# Mutating a minibinder against a DUF7674 family protein

The target is a DUF7674 family protein from *Paenibacillus*.

Target sequence: MIQKEQVMDMIIKACLSYKNRYSIYLKDNYEVGEERLLYVDITDFIDHMFERYQKRCIEELDKVFDCIEELHLNGDDYVKEWATIGFLEIFRTNYYERILSLMNLIFI

Starting binder sequence: MDKEQLRVFFKYVYLEGLFMKSDLKEKGIKNEKLKKEIIERIEILRKLIKENEVSKEEFQKLVKKKDKLIKEYEKEREKWKKSQ

In silico complex, binder last:
């Protein structure tokens, strides 16, 4: 089963463009040896994804959603919850309506 | 928005369907009509994504049904919470 400590490595493999931003994020938000708070960290990654989406840099986003599916299916209890309540819910809350507006689709 | 952006967004909606299906099973929620509707949604989205038949028109149809489905799902989650 996929564990908490493996999650961000899998995300970076799917979304290499986030690697440098993630390194800066960790330096700015954590001290050496500090425990990672994935539910806090996720917002920075989702912001990066939305920026990539606006720039039409789509290939990585397809891979990220495949990664989220794998985390949901094969993760331990923490990772499964992170992939769904953490990732999908925050993405919906922050960006779903903005994407619908860009597509000229029905407002919710 | 081009077809590739639509396809990624359809994939997001597909993942929401998988989440709802798994969550209903994990919680033991016994709404068979809702389960059937979620599964039908997943199957429609999987086909559209696989065959690259995504479009704004298809998404408009699914967004209206999506909102109703999510509201029904959220009602079942609230019932489950109160029963805990």

Every structure here, and every gain, loss or neutral result, is estimated by computation rather than measured.

## 1. K11E, L15Y and S22N

The binder mutations K11E, L15Y and S22N, all in helix 1, are together predicted to be damaging. The mutant cannot be placed reliably, so only its old contacts are known: K11 forms salt bridges with target D62 and D66, L15 lies against target F65, E69 and L88, and S22 hydrogen-bonds to target H72. Charge repulsion at position 11 and crowding at 15 are plausible causes. The starting design remains the running best.

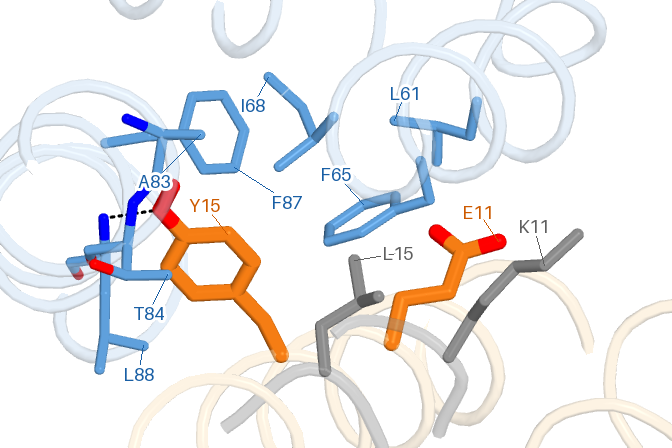
Binder mutations L15Y and K11E near target F65, I68 and L88, with old side chains in gray, new ones in orange and target residues in blue. Only one of the repeated predictions is pictured each time, with dashes for its possible hydrogen bonds; the text goes by what most predictions agree on, which may be fewer bonds.

## 2. E4L, Q5E and D67K

With E4L, Q5E and D67K, the binder is superior by the score, and all three are carried forward. Where E4 only grazes target I58, leucine rests against I58, E59 and D62. Binder E5 keeps the glutamine's contacts with target Y53 and I58, adding a hydrogen bond to Y53 and a salt bridge to R56. Position 67, in helix 3, has no lasting contact in either form. Better nonpolar coverage and the new charge pair could both contribute.

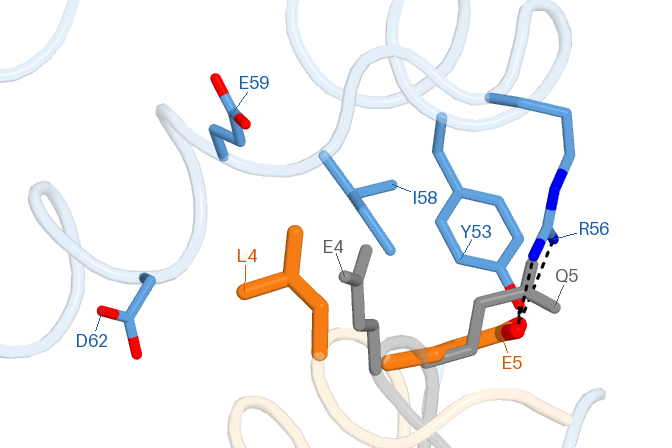
Binder mutations Q5E and E4L beside target Y53, R56, I58, E59 and D62.

## 3. E5K

The charge reversal E5K is predicted to be advantageous and joins the running best. The binder shifts, and position 5 gives up target Y53 and R56 to lie against I58, L102 and L105. Binder M1 and D2 also find target F107 and I106, respectively. The salt bridge is evidently dispensable, perhaps because lysine's long hydrocarbon stem suits the neighboring hydrophobic surface.

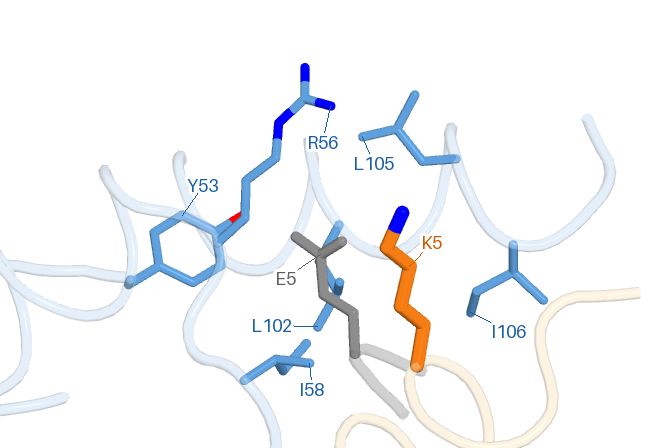
Binder mutation E5K among target Y53, R56, I58, L102, L105 and I106.

## 4. D2Y, E26R and E74Q

The predicted effect of D2Y, E26R and E74Q is negative, and they are dropped. In the binder's N-terminal loop, Y2 still touches target I106 but lacks the backbone hydrogen bond that D2 makes there. Binder Q74 loses the glutamate's salt bridge to target R92. R26 removes a like-charge approach to target E81, yet only brushes I85. The two lost polar interactions may outweigh that relief.

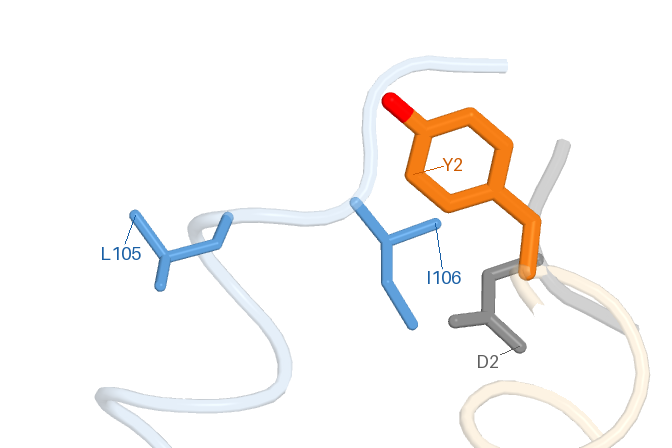
Binder mutation D2Y next to target L105 and I106.

## 5. L4V, L15F and V54F

Combining L4V, L15F and V54F is predicted to be severely damaging, so the running best stands. No dependable complex emerges. Beforehand, binder L4 covers target I58, L15 nestles among target F65, I68, E69 and L88, and the loop residue V54 skims target F107. As in trial 1, an aromatic ring at 15 accompanies an uncertain placement, which suggests limited room without proving it.

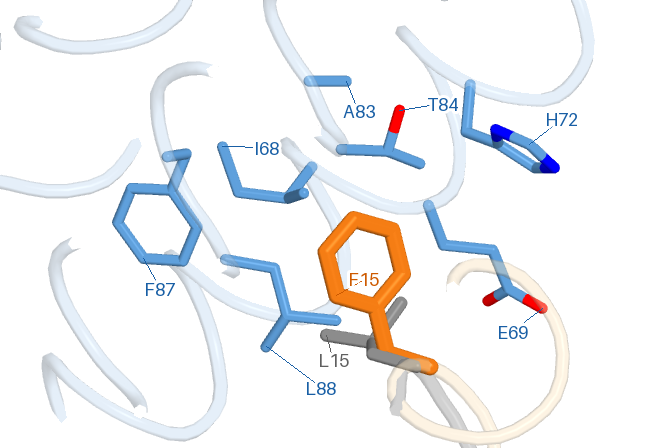
Binder mutation L15F with target I68, E69, H72, T84, F87 and L88.

## 6. L4T, L15A and F19Y

A binder carrying L4T, L15A and F19Y is far inferior by the score and is set aside. A15 retains only target L88, losing F65, I68 and E69. T4 gains a hydrogen bond to target E59 but leaves D62, while Y19 gains one to target E89 but leaves T84. The new bonds probably cannot repay the lost packing, particularly the space that alanine leaves unfilled.

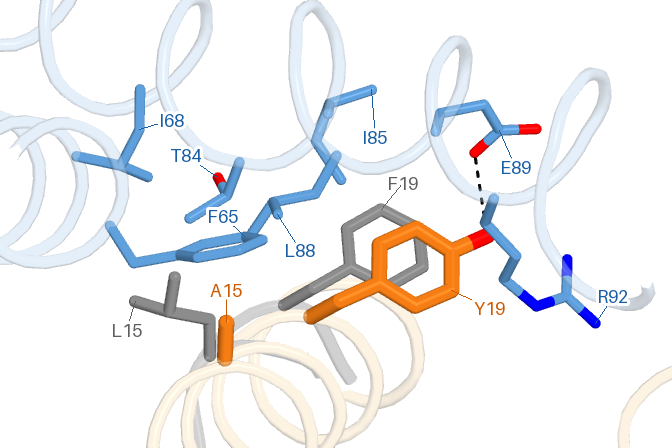
Binder mutations F19Y and L15A facing target F65, I68, T84, I85, L88 and E89.

## 7. K11Y

On its own, K11Y has a strongly negative predicted effect and is not kept. The binder's lysine bridges target D62 and D66 while leaning on F65. Tyrosine preserves the F65 contact and hydrogen-bonds to D62, but forms no salt bridge, and the binder moves so that its D2 loses target I106. This acidic patch appears to need a positive partner, consistent with the result for K11E in trial 1.

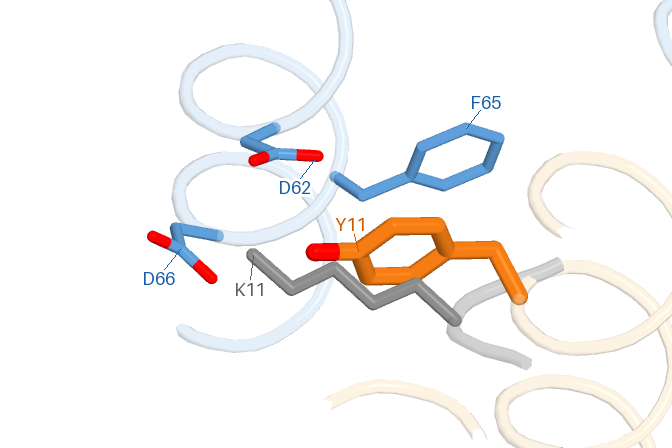
Binder mutation K11Y opposite target D62, F65 and D66.

## 8. K11Y, F59V and K67F

When K11Y is joined by F59V and K67F, the design is again far inferior by the score and is discarded. The salt bridges of binder position 11 vanish as before. In helix 3, V59 reaches only target L105, whereas F59 spans M103, I106 and F107, and F67 scarcely meets target I106. The additions do not rescue K11Y, and their own cost cannot be separated from it.

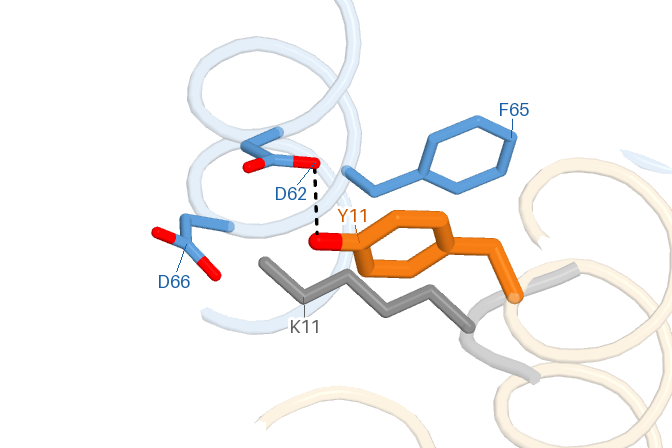
Binder mutation K11Y, from the triple mutant, with target D62, F65 and D66.

## 9. L18R, F19L and I70L

The set L18R, F19L and I70L is predicted to be advantageous and becomes part of the running best. Binder position 18 trades contact with target H72 for packing and a salt bridge with E69. L19 keeps target T84 and L88 but exchanges I85 and E89 for E69 and H72, while L70 only just reaches target R92. The binder also shifts, pairing its D2 with target R56. Charge matching and a better-fitting leucine are reasonable explanations, though neither is isolated.

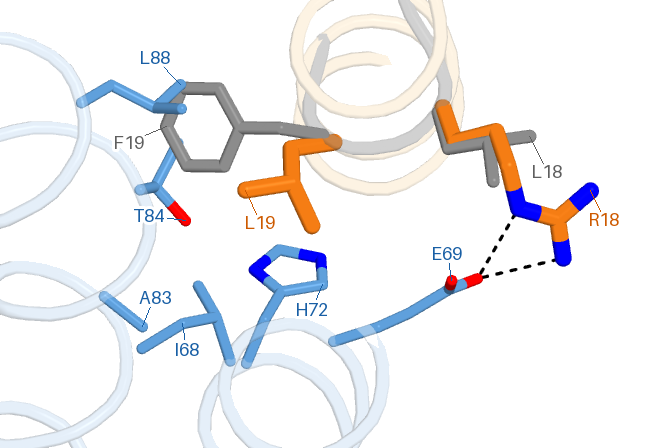
Binder mutations F19L and L18R near target I68, E69, H72, T84 and L88, with the old binder laid onto the new pose.

## 10. L45M, V54I and K66R

Introducing L45M, V54I and K66R gives a negative predicted effect, leaving the running best unchanged. Binder positions 45, in helix 2, and 54 make no persistent target contact before or after. Binder K66 lies against target Y96, whereas arginine loses that contact and approaches target R92. Repulsion between the two arginines may explain the decline.

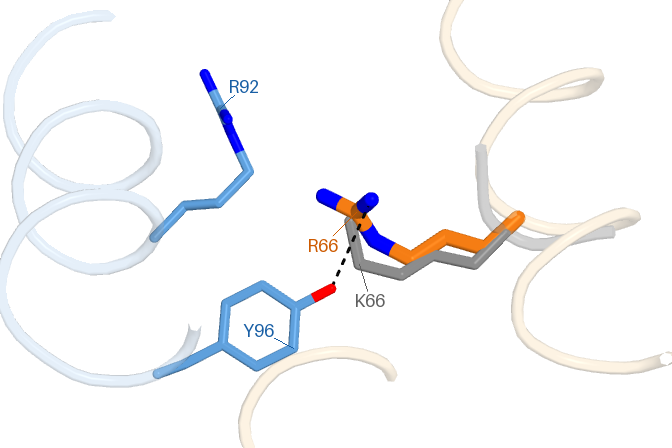
Binder mutation K66R near target R92 and Y96.

## 11. E16D, D23S and K81Y

E16D, D23S and K81Y are jointly predicted to be highly damaging and are not adopted. The mutant's placement is too uncertain to supply new contacts. In the running best, E16 rests on target L88, D23 meets target H72 and T84, and binder K81 forms a salt bridge with target E81. Shortening two side chains and removing a charge puts all three interactions at risk.

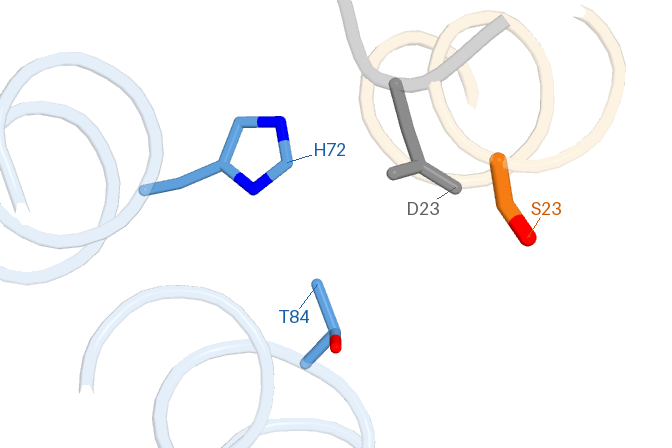
Binder mutation D23S beside target H72 and T84.

## 12. E16D, V54I and K81Y

The combination of E16D, V54I and K81Y is much inferior by the score, and it too is dropped. Binder D16, one methylene shorter than glutamate, hardly reaches target L88. Y81 replaces the salt bridge to target E81 with a hydrogen bond, and I54 stays clear of the target. Binder R18 also stops packing against target E69. Weaker contacts at 16 and 81 are the likely causes.

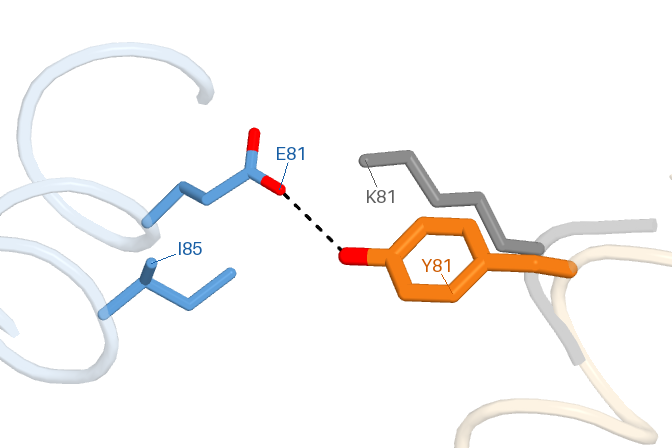
Binder mutation K81Y with target E81 and I85.

## 13. V54I

Alone, V54I is predicted to be tolerated, with about the same result as the running best, which keeps its valine. Neither side chain in this binder loop engages the target consistently. The declines in trials 10 and 12 therefore probably come from the accompanying mutations.

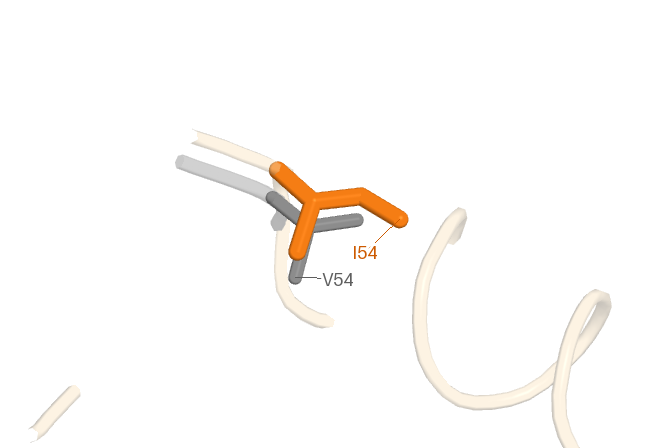
Binder mutation V54I, with no target residue near enough to be drawn.

## 14. E16D, E32K and E43K

For E16D, E32K and E43K, the predicted effect is sharply negative, and none is retained. D16 gains a salt bridge to target R92 but leaves L88, and binder Y12 loses its hydrogen bond to the L88 backbone. Positions 32 and 43, in helix 2, remain away from the target. All three designs containing D16 fare much worse, which implicates it, although the two charge reversals could also affect the binder's fold.

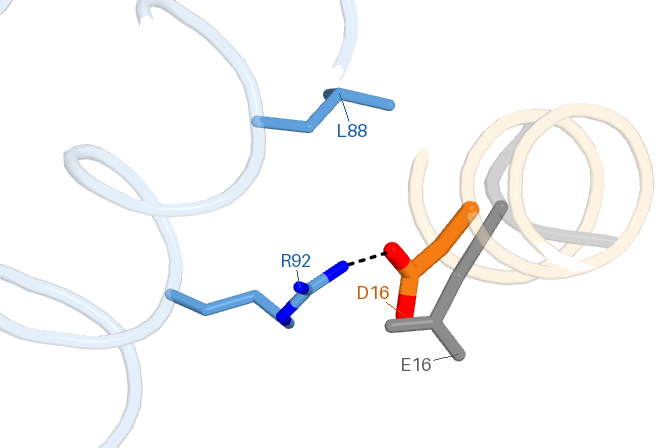
Binder mutation E16D near target L88 and R92.

## 15. G17L, D23S and K81Y

Together, G17L, D23S and K81Y are predicted to be very damaging, so the running best holds. Binder position 17 makes no stable target contact as either residue. S23 loses target T84 and only grazes H72, while Y81 again offers target E81 a hydrogen bond in place of a salt bridge. Both losses may matter, and leucine at 17 might also disturb the binder internally.

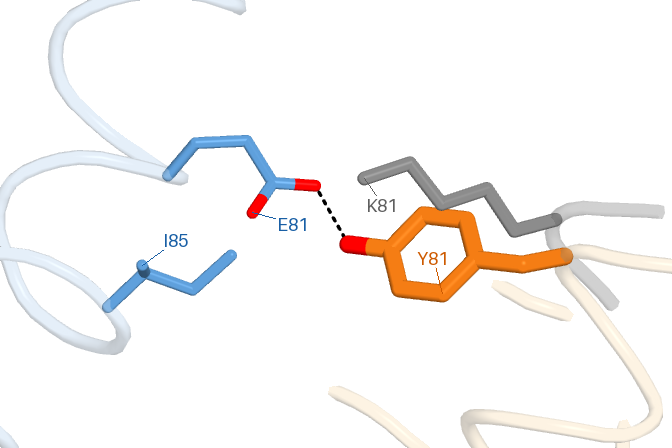
Binder mutation K81Y, from this combination, beside target E81 and I85.

## 16. D23S

D23S by itself is inferior by the score and is left out. Serine seems too short to maintain the aspartate's contacts with target H72 and T84. Elsewhere, binder Y12 loses target F65 and binder K66 loses target Y96. The decline is smaller than in trials 11 and 15, suggesting that the other mutations there add to the cost.

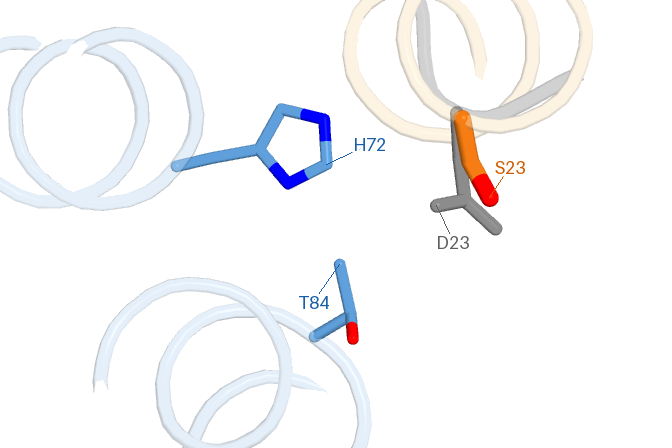
Binder mutation D23S, made alone, facing target H72 and T84.

## 17. K56M

The single mutation K56M is predicted to be heavily damaging and is not kept. In helix 3, the binder's lysine touches target F107, whereas methionine meets L105. Binder Y12 and K66 both lose target Y96, and binder R7 loses target I58. The local exchange does not readily explain so large an effect, though a wider loosening of the interface might.

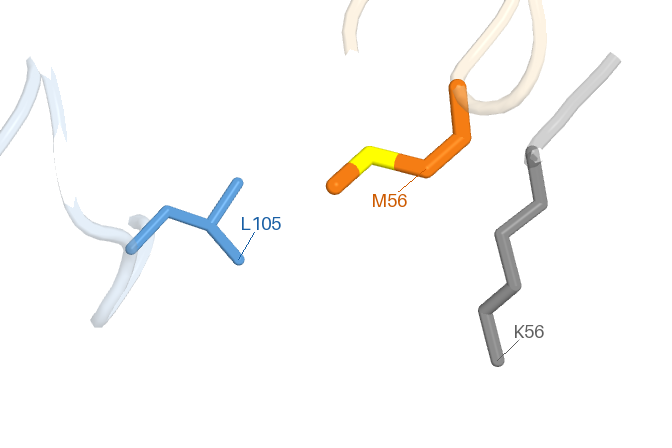
Binder mutation K56M near target L105, with the old binder laid onto the new pose.

## The final design and what the target favors

The best design overall comes from trial 9 and is far superior to the start by the score. It carries E4L, Q5K, L18R, F19L, D67K and I70L, and its interface is predicted with confidence.

Final binder sequence: MDKLKLRVFFKYVYLEGRLMKSDLKEKGIKNEKLKKEIIERIEILRKLIKENEVSKEEFQKLVKKKKKLLKEYEKEREKWKKSQ

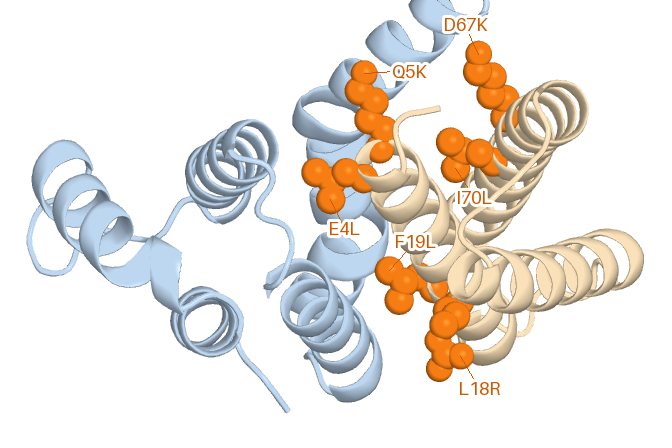
The whole final complex, with the target in pale blue, the binder in pale orange and side chains that differ from the start as orange spheres.

The predictions favor a binder whose first helix presents a largely hydrophobic face. Binder L4 and V8 cover target Y53 and I58, and the stem of K5 lies along target I99, L102 and M103. Binder Y12, never mutated, contacts target F65, L88, F91, R92 and Y96 and hydrogen-bonds to the L88 backbone. Leucine appears to suit binder positions 15, against target F65, I68 and L88, and 19, against target H72, T84 and L88. From helix 3, F59 covers target L100 and M103.

Around this face, the predictions favor positive side chains opposite the target's acids: binder K11 with D62, R18 with E69 and K81 with E81. Single mutations support keeping binder K11, D23 and K56, whereas the preferences at 4, 15, 16, 18, 19, 59 and 81 rest on combined mutations.

The changes to avoid, by these predictions, are removing the positive charge at binder position 11, shortening D23 and placing methionine at 56. Less certainly, they include an aromatic residue or alanine at 15, aspartate at 16, tyrosine at 81 and arginine at 66, close to target R92.